The target was UPF0102 protein G4O08_08545, from an Anaerolineae bacterium.

Target sequence: MSRARRKMGMWGEKVAAAYLAERGYEILERNVRNAEGELDIVAKQGDWIVFVEVKARGSQEFGSPEEALTVSKQDRLRKTAWAYLEERECLDALWRIDVVAIEGTQAGGVDRLEHYEYAVGGGMNP

Starting nanobody, numbered sequentially along the chain: DVQLQESGGGLVQAGGSLRLSCAASGSISSENQVGWWRQAPGKEREFVARIVRSRTATLADSVKGRFTISIDSAENTLALQMNRLKPEDTAVYYCFAQSMNLYWGQGTQVTVSS

A model of the two together, with the target as the first chain:
């Protein structure tokens, strides 16, 4: 993974965390790892535990940051989130997995941010 | 995999009642939580009600006192009794079941006319 892509990911995560905090989410943890994988942001909104996958792209990159997650990535996120909840004895809480998609750069700021609730496993049925 | 099928939606006058039902292909009581969401036209999804570990019910503030959620273990169905319906209850109602995986039904339309 290139150094520039790692910087973009870290910046995107900071932006997403700030966005969530401004909207009343409590940021519980960032960059959590367990045996199943990694969670970018774990937040709480009222009774909800919200796992947030952050997707960030530079303004000069082609494509959209909100590109759909692969089935494999979605499965891994669900397993990672479940392990997190089980370890903390929070299985009786409501929980969901969201995506925050960000376009911009650290130097230039945020050009666009979209927050997709229930983006994994439970998205809106058509 | 758990497959979910909602039924019981329809058109009702304000103040009326409807009972939604959700049939599941697997045991509903084995899921960590089961419940209902809804989505009104032009609005985001809204949590309605859930049962955790087949015992504890949680309802959204907007429906407390009007809606009741229950499991019929013998029929393996989840029910949502909706009383004193208001036009703002108009939405597609989705059944869900969740443990490690989250499963949704296809939804059933509820329309409350004034």
């Amino acid at each position: 993974m290139s150094r520039a892509r790692r910087k973009m990911g870290m910046w995107g995560e900071k932006v997403a965390a700030a966005y969530l905090a401004e909207r009343g989410y409590e940021i519980l943890e960032r960059n959590v790892r367990n045996a199943e994988g990694e969670l970018d942001i774990v937040a709480k909104q009222g009774d909800w535990i919200v796992f947030v996958e952050v997707k960030a792209r530079g303004s000069q990159e082609f494509g959209s940051p909100e590109e759909a997650l692969t089935v494999s990535k979605q499965d891994r996120l669900r397993k990672t989130a479940w392990a997190y909840l089980e370890e903390r004895e929070c299985l009786d809480a409501l929980w969901r997995i969201d995506v925050v998609a960000i376009e911009g750069t650290q130097a230039g700021g945020v050009d666009r941010l979209e927050h997709y609730e229930y983006a994994v496993g439970g998205g809106m049925n058509p | 995999d758990v497959q979910l099928q909602e039924s019981g939606g329809g058109l009702v006058q304000a103040g009326g009642s409807l009972r939604l039902s959700c049939a599941a292909s697997g045991s509903i009581s084995s899921e960590n939580q089961v419940g209902w969401w809804r989505q009104a036209p032009g609005k985001e999804r809204e949590f309605v009600a859930r049962i955790v570990r087949s015992r504890t019910a949680t309802l959204a503030d907007s429906v407390k006192g009007r809606f009741t959620i229950s499991i019929d273990s013998a029929e393996n169905t989840l029910a949502l009794q909706m009383n004193r319906l208001k036009p703002e209850d108009t939405a597609v109602y989705y059944c869900f079941a969740q443990s490690m995986n989250l499963y949704w039904g296809q939804g059933t339309q509820v329309t409350v006319s004034s």

Every structure and binding outcome here was predicted from models of the two proteins together, and none was measured.

We begin with Q98L and S99V, in the binder's CDR3. The starting design was our template, the best design so far, and it had no dependable pose, so neither old residue had contacts to assign. The predicted effect on target engagement was a reduction relative to the template. The variant found no dependable pose either, which left no contacts to explain the drop.

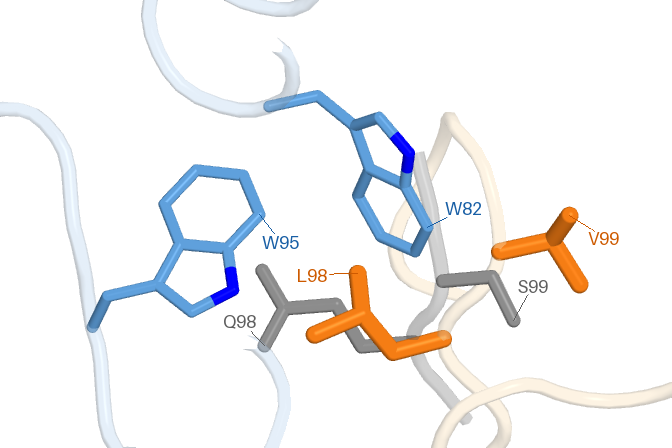
Q98L and S99V with target W82 and W95, showing old side chains in gray, new ones in orange and target residues in blue. Dashes in these pictures mark polar contacts in a single prediction; the text counts only contacts that most of the models share.

Another variant changed the same two unplaced residues, with Q98Y and S99M. In summary, this pair was a predicted setback. The placement stayed uncertain, so all we learned was that larger, more hydrophobic side chains here had not settled it.

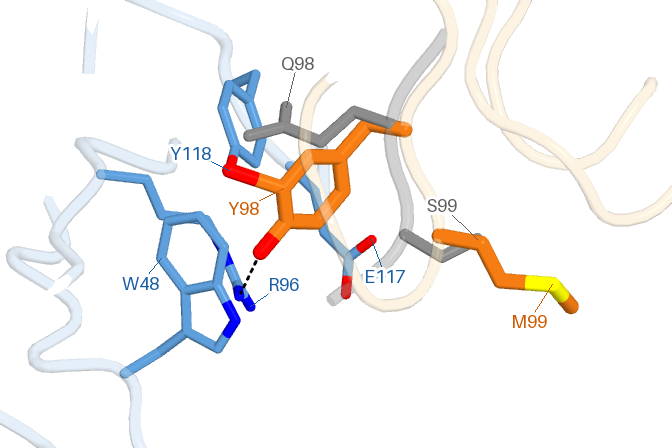
Q98Y and S99M with target W48, R96, E117 and Y118, the old binder laid onto the new pose.

Further along CDR3 came L102S, replacing a leucine that also had no known partner. With this edit, the binder was expected to grip about as tightly as the template. A small polar side chain still left it without a settled position, and the starting design stayed in place.

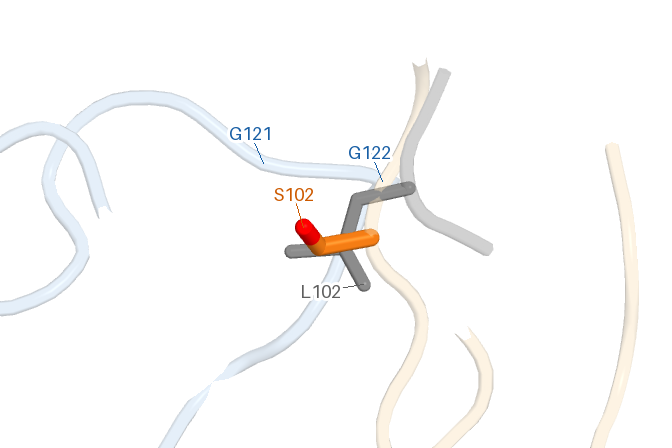
L102S with target G121 and G122.

L102S was then paired with Q33N in CDR1, where the glutamine likewise had no assignable contacts. Predicted engagement improved over the template, and both edits were carried forward. Now there was a pose to read. Binder N33 hydrogen-bonded to the backbone of target D92 and A93 and lay against L94, while binder S102 only brushed target W95 and G121. Since L102S alone had changed little, Q33N made the difference, at least alongside that serine. Asparagine is one carbon shorter than glutamine, which probably put its amide at a suitable distance from the target loop.

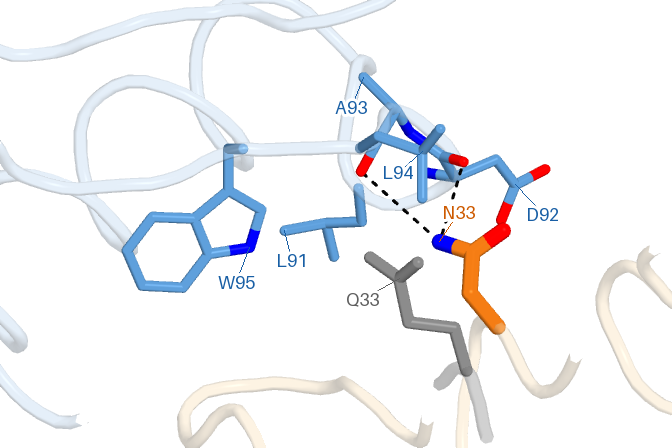
Q33N with target L91, D92, A93, L94 and W95.

Next were N33D and M100I. Binder N33 held those backbone hydrogen bonds, and M100, in CDR3, rested on W82 of a target helix. The prediction amounted to a major setback, and the pose became unreliable. Aspartate cannot donate hydrogen bonds as an amide does, and it would bring negative charge near target D92. Branched isoleucine might also fit the tryptophan less well, so either edit could have been responsible.

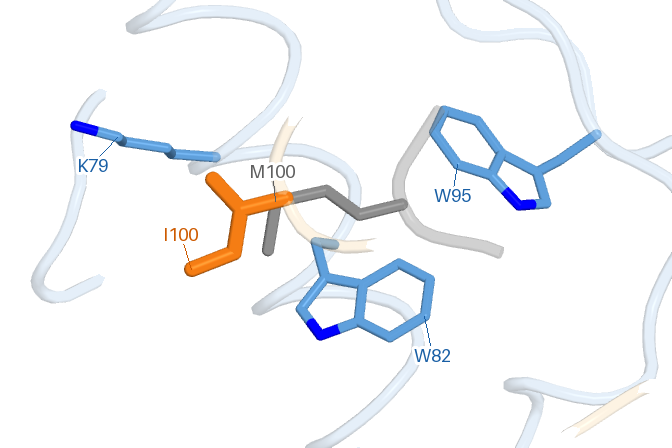
M100I with target K79, W82 and W95.

S99Y and N101Y put two tyrosines into CDR3. Binder S99 had made a backbone hydrogen bond to target W95, and N101 a hydrogen bond to target R78. Once these edits were made, the modelled grip was looser than the template's. Y99 leaned on target W82 and Y101 on R78, with both hydrogen bonds gone. Binder M100 gained contact with target K79, while binder W104 lost target M124. Two new rings may have been more than the loop could comfortably arrange, but this variant could not separate their effects.

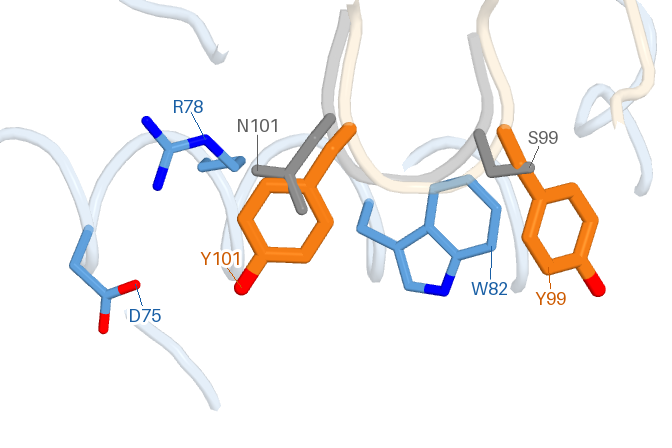
S99Y and N101Y with target D75, R78 and W82.

Q98H came alone. The binder's glutamine had lain against W95, in a target strand, and hydrogen-bonded to its backbone. The computed effect on engagement was a sharp reduction, and no trustworthy pose remained. Histidine can form hydrogen bonds too, but its rigid ring probably could not reproduce the reach and angle of a flexible amide.

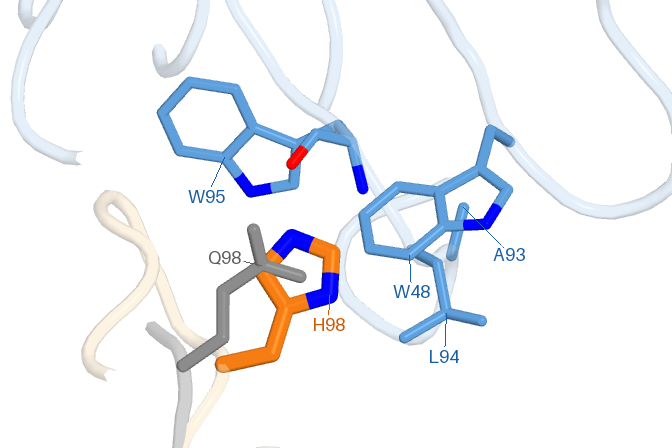
Q98H with target W48, A93, L94 and W95, the variant laid onto the earlier design's pose.

In CDR2, the edits were R50Y and V52M. Binder R50 had hydrogen-bonded to the backbone of target D92 and touched L94, and V52 had sat against D92. Overall, the pair was predicted to be a setback. Y50 and M52 kept the packing, but the hydrogen bond vanished and the pose shifted. Although binder M100 picked up target K79, binder N32 lost its bond to the target L91 backbone, framework W37 left target L94, and binder R53 lost its salt bridge with D92. The altered shapes seem to have displaced the binder from this loop.

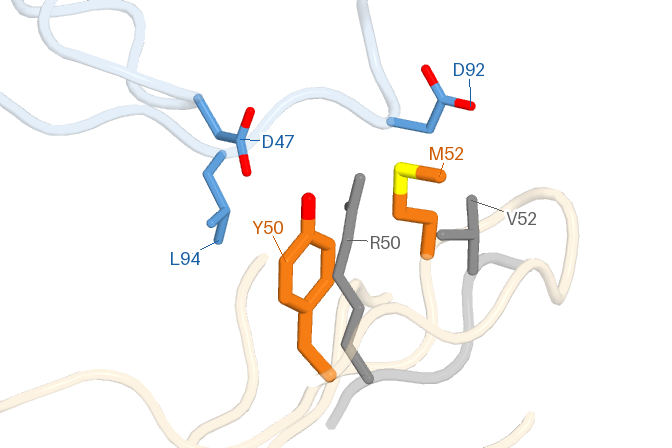
R50Y and V52M with target D47, D92 and L94.

Then came N33R with S102A. Binder N33 had been bonded to the backbone of target D92 and A93, whereas S102 had only grazed W95 and G121. With both edits made, the binder was expected to hold far more loosely than the template, and its placement became uncertain. Arginine might look attractive near an aspartate, but it was plausibly too long for a site that suited asparagine. Losing the serine hydroxyl may have mattered as well.

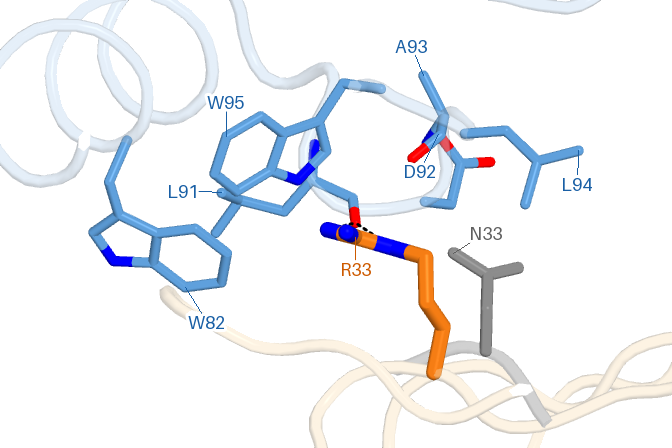
N33R with target W82, L91, D92, A93, L94 and W95.

Q98V and S102T changed the binder's glutamine on target W95 and its serine near W95 and G121. Predicted engagement fell far below the template's, again without a reliable pose. Valine has no side-chain group for hydrogen bonding, so the result fitted what histidine had suggested about the amide at position 98. Threonine's extra methyl group could not be ruled out, though.

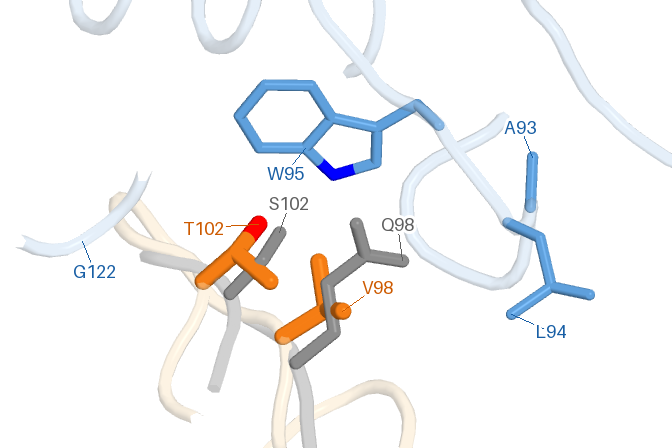
Q98V and S102T with target A93, L94, W95 and G122.

Another CDR3 variant combined S99G and M100Y. Binder S99 had its backbone bond to target W95, and M100 its contact with W82. The verdict was a predicted improvement, and both edits entered the template. G99 barely reached target W82 and W95, but Y100 spread across R78, K79 and W82 on the helix. A tyrosine can cover both a tryptophan and the hydrocarbon stems of arginine and lysine, and glycine may have given it the freedom to do so. Neither edit was tested alone.

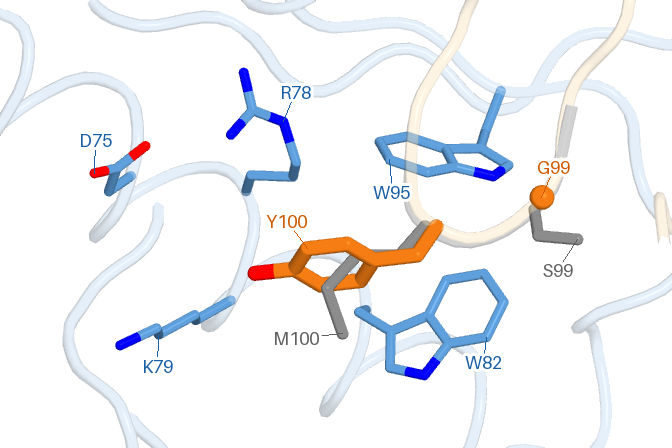
S99G and M100Y with target D75, R78, K79, W82 and W95.

G99R and S102A followed. Binder G99 had skimmed target W82 and W95, while S102 now lightly touched W95 and the target's glycines G121 to G123. After these edits, the computed grip was much weaker than the template's. R99 made only the same faint contacts, A102 just grazed G123, and binder W104 gained target N125. Those small changes did not explain so large a drop. Arginine may have constrained the loop, or the serine may have mattered more than it appeared to.

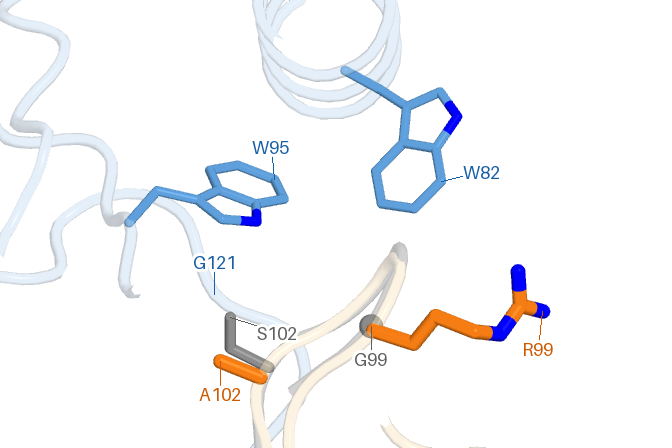
G99R and S102A with target W82, W95 and G121.

Y103N replaced a CDR3 tyrosine with no persistent target contact. Its predicted effect left engagement comparable to the template's. The asparagine found no steady partner either, which suggested a tolerant position, and the tyrosine was kept.

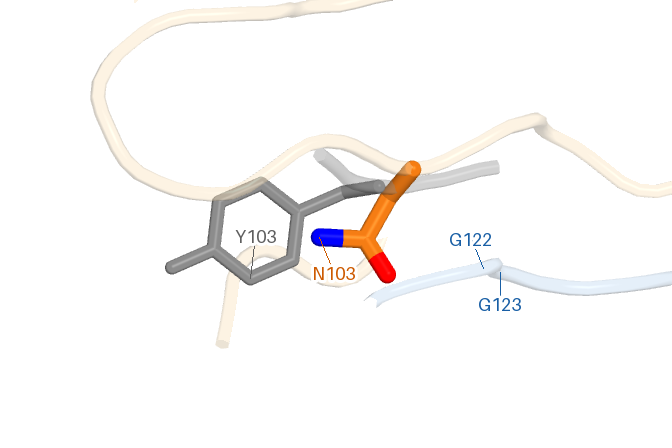
Y103N with target G122 and G123.

S29L in CDR1 was combined with R53S in CDR2. Binder S29 had no regular partner, while R53 lay against target D92 and formed a salt bridge with it. Taken together, they were a large predicted setback. L29 stayed off the target, and S53 hydrogen-bonded to D92. Binder N33 gained packing on D92 and G99 a backbone bond to target W95, but N33 lost its hold on target A93 and L94, and binder N32 lost its bond to L91. CDR1 appeared to have been disturbed, though we could not tell from this pair which edit did it.

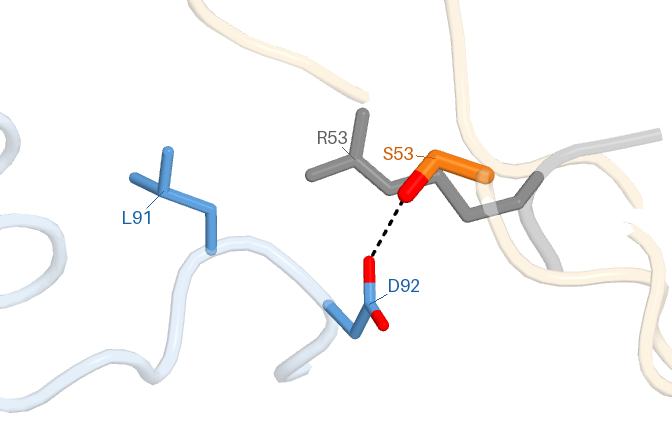
R53S with target L91 and D92.

N101Y then returned on its own, replacing the binder asparagine that hydrogen-bonded to target R78. With this edit, the binder was predicted to grip more tightly than the template, and Y101 was retained. The ring lay against R78, where its broad face, perhaps with a cation–π interaction, likely offered more than an exposed hydrogen bond. The earlier loss with N101Y therefore probably reflected its partner S99Y or the different loop around it.

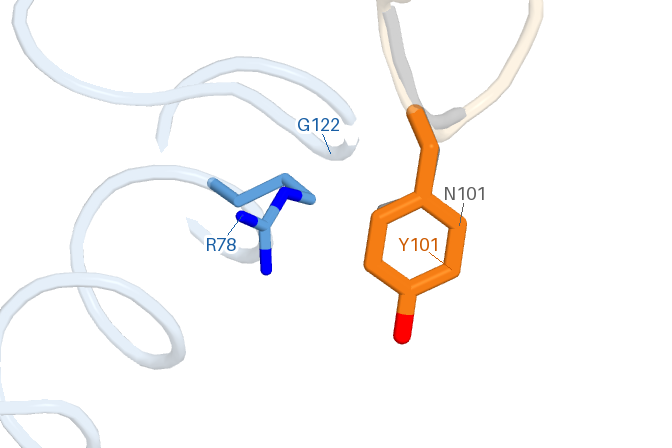
N101Y with target R78 and G122.

R53S also returned, with T58I in CDR2. Binder R53 still had its salt bridge to target D92, and T58 had no lasting contact. Modelled engagement was comparable to the template's, so neither edit was adopted. S53 again hydrogen-bonded to D92, and I58 found no partner. Binder N32 switched its bond from target L91 to D92, and framework R45 and W104 reached target P126. The salt bridge thus seemed replaceable here, casting suspicion on S29L in the earlier pair, although the templates differed.

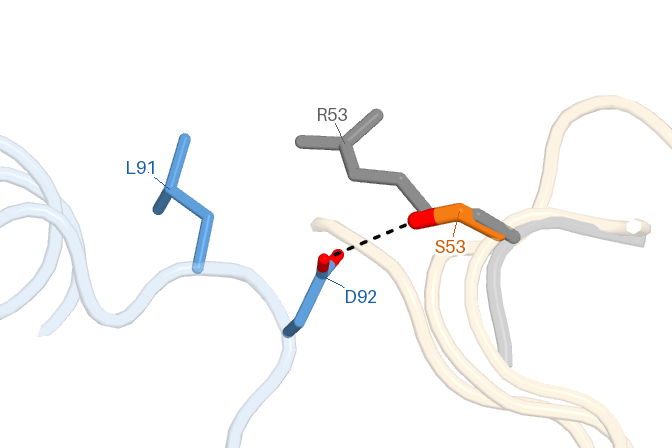
R53S with target L91 and D92.

The best design overall carried Q33N, S99G, M100Y, N101Y and L102S. It had a confidently modelled interface and was predicted to bind far better than the start.

Its sequence was: DVQLQESGGGLVQAGGSLRLSCAASGSISSENNVGWWRQAPGKEREFVARIVRSRTATLADSVKGRFTISIDSAENTLALQMNRLKPEDTAVYYCFAQGYYSYWGQGTQVTVSS

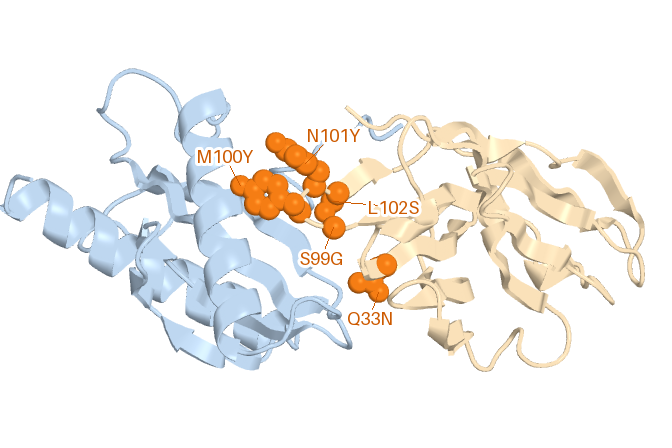
The whole final complex, with the target in pale blue, the binder in pale orange and side chains that differ from the start as orange spheres.

So what did this target want? The predictions favored amides that could reach its exposed backbone: binder N32 at target L91, N33 at D92 and A93, and Q98 at W95. Around these, binder R50 and W37 covered target L94, W37 and F96 met target W48, and V52 and R53 lay against D92, though a hydrogen-bonding serine could apparently stand in at 53.

On the target helix, they favored aromatic faces, with binder Y100 across R78, K79 and W82 and Y101 on R78, preceded by a small, flexible glycine at 99. At the target's far end, binder S102 made a backbone-to-backbone hydrogen bond with G122, Y103 touched that glycine, and W104 rested on target Y118.

The predictions argued most directly against histidine at binder position 98. Evidence from paired edits also counted against other replacements there, charge at 33, bulk at 99, leucine at 29, tyrosine at 50 with methionine at 52, and alanine or threonine at 102.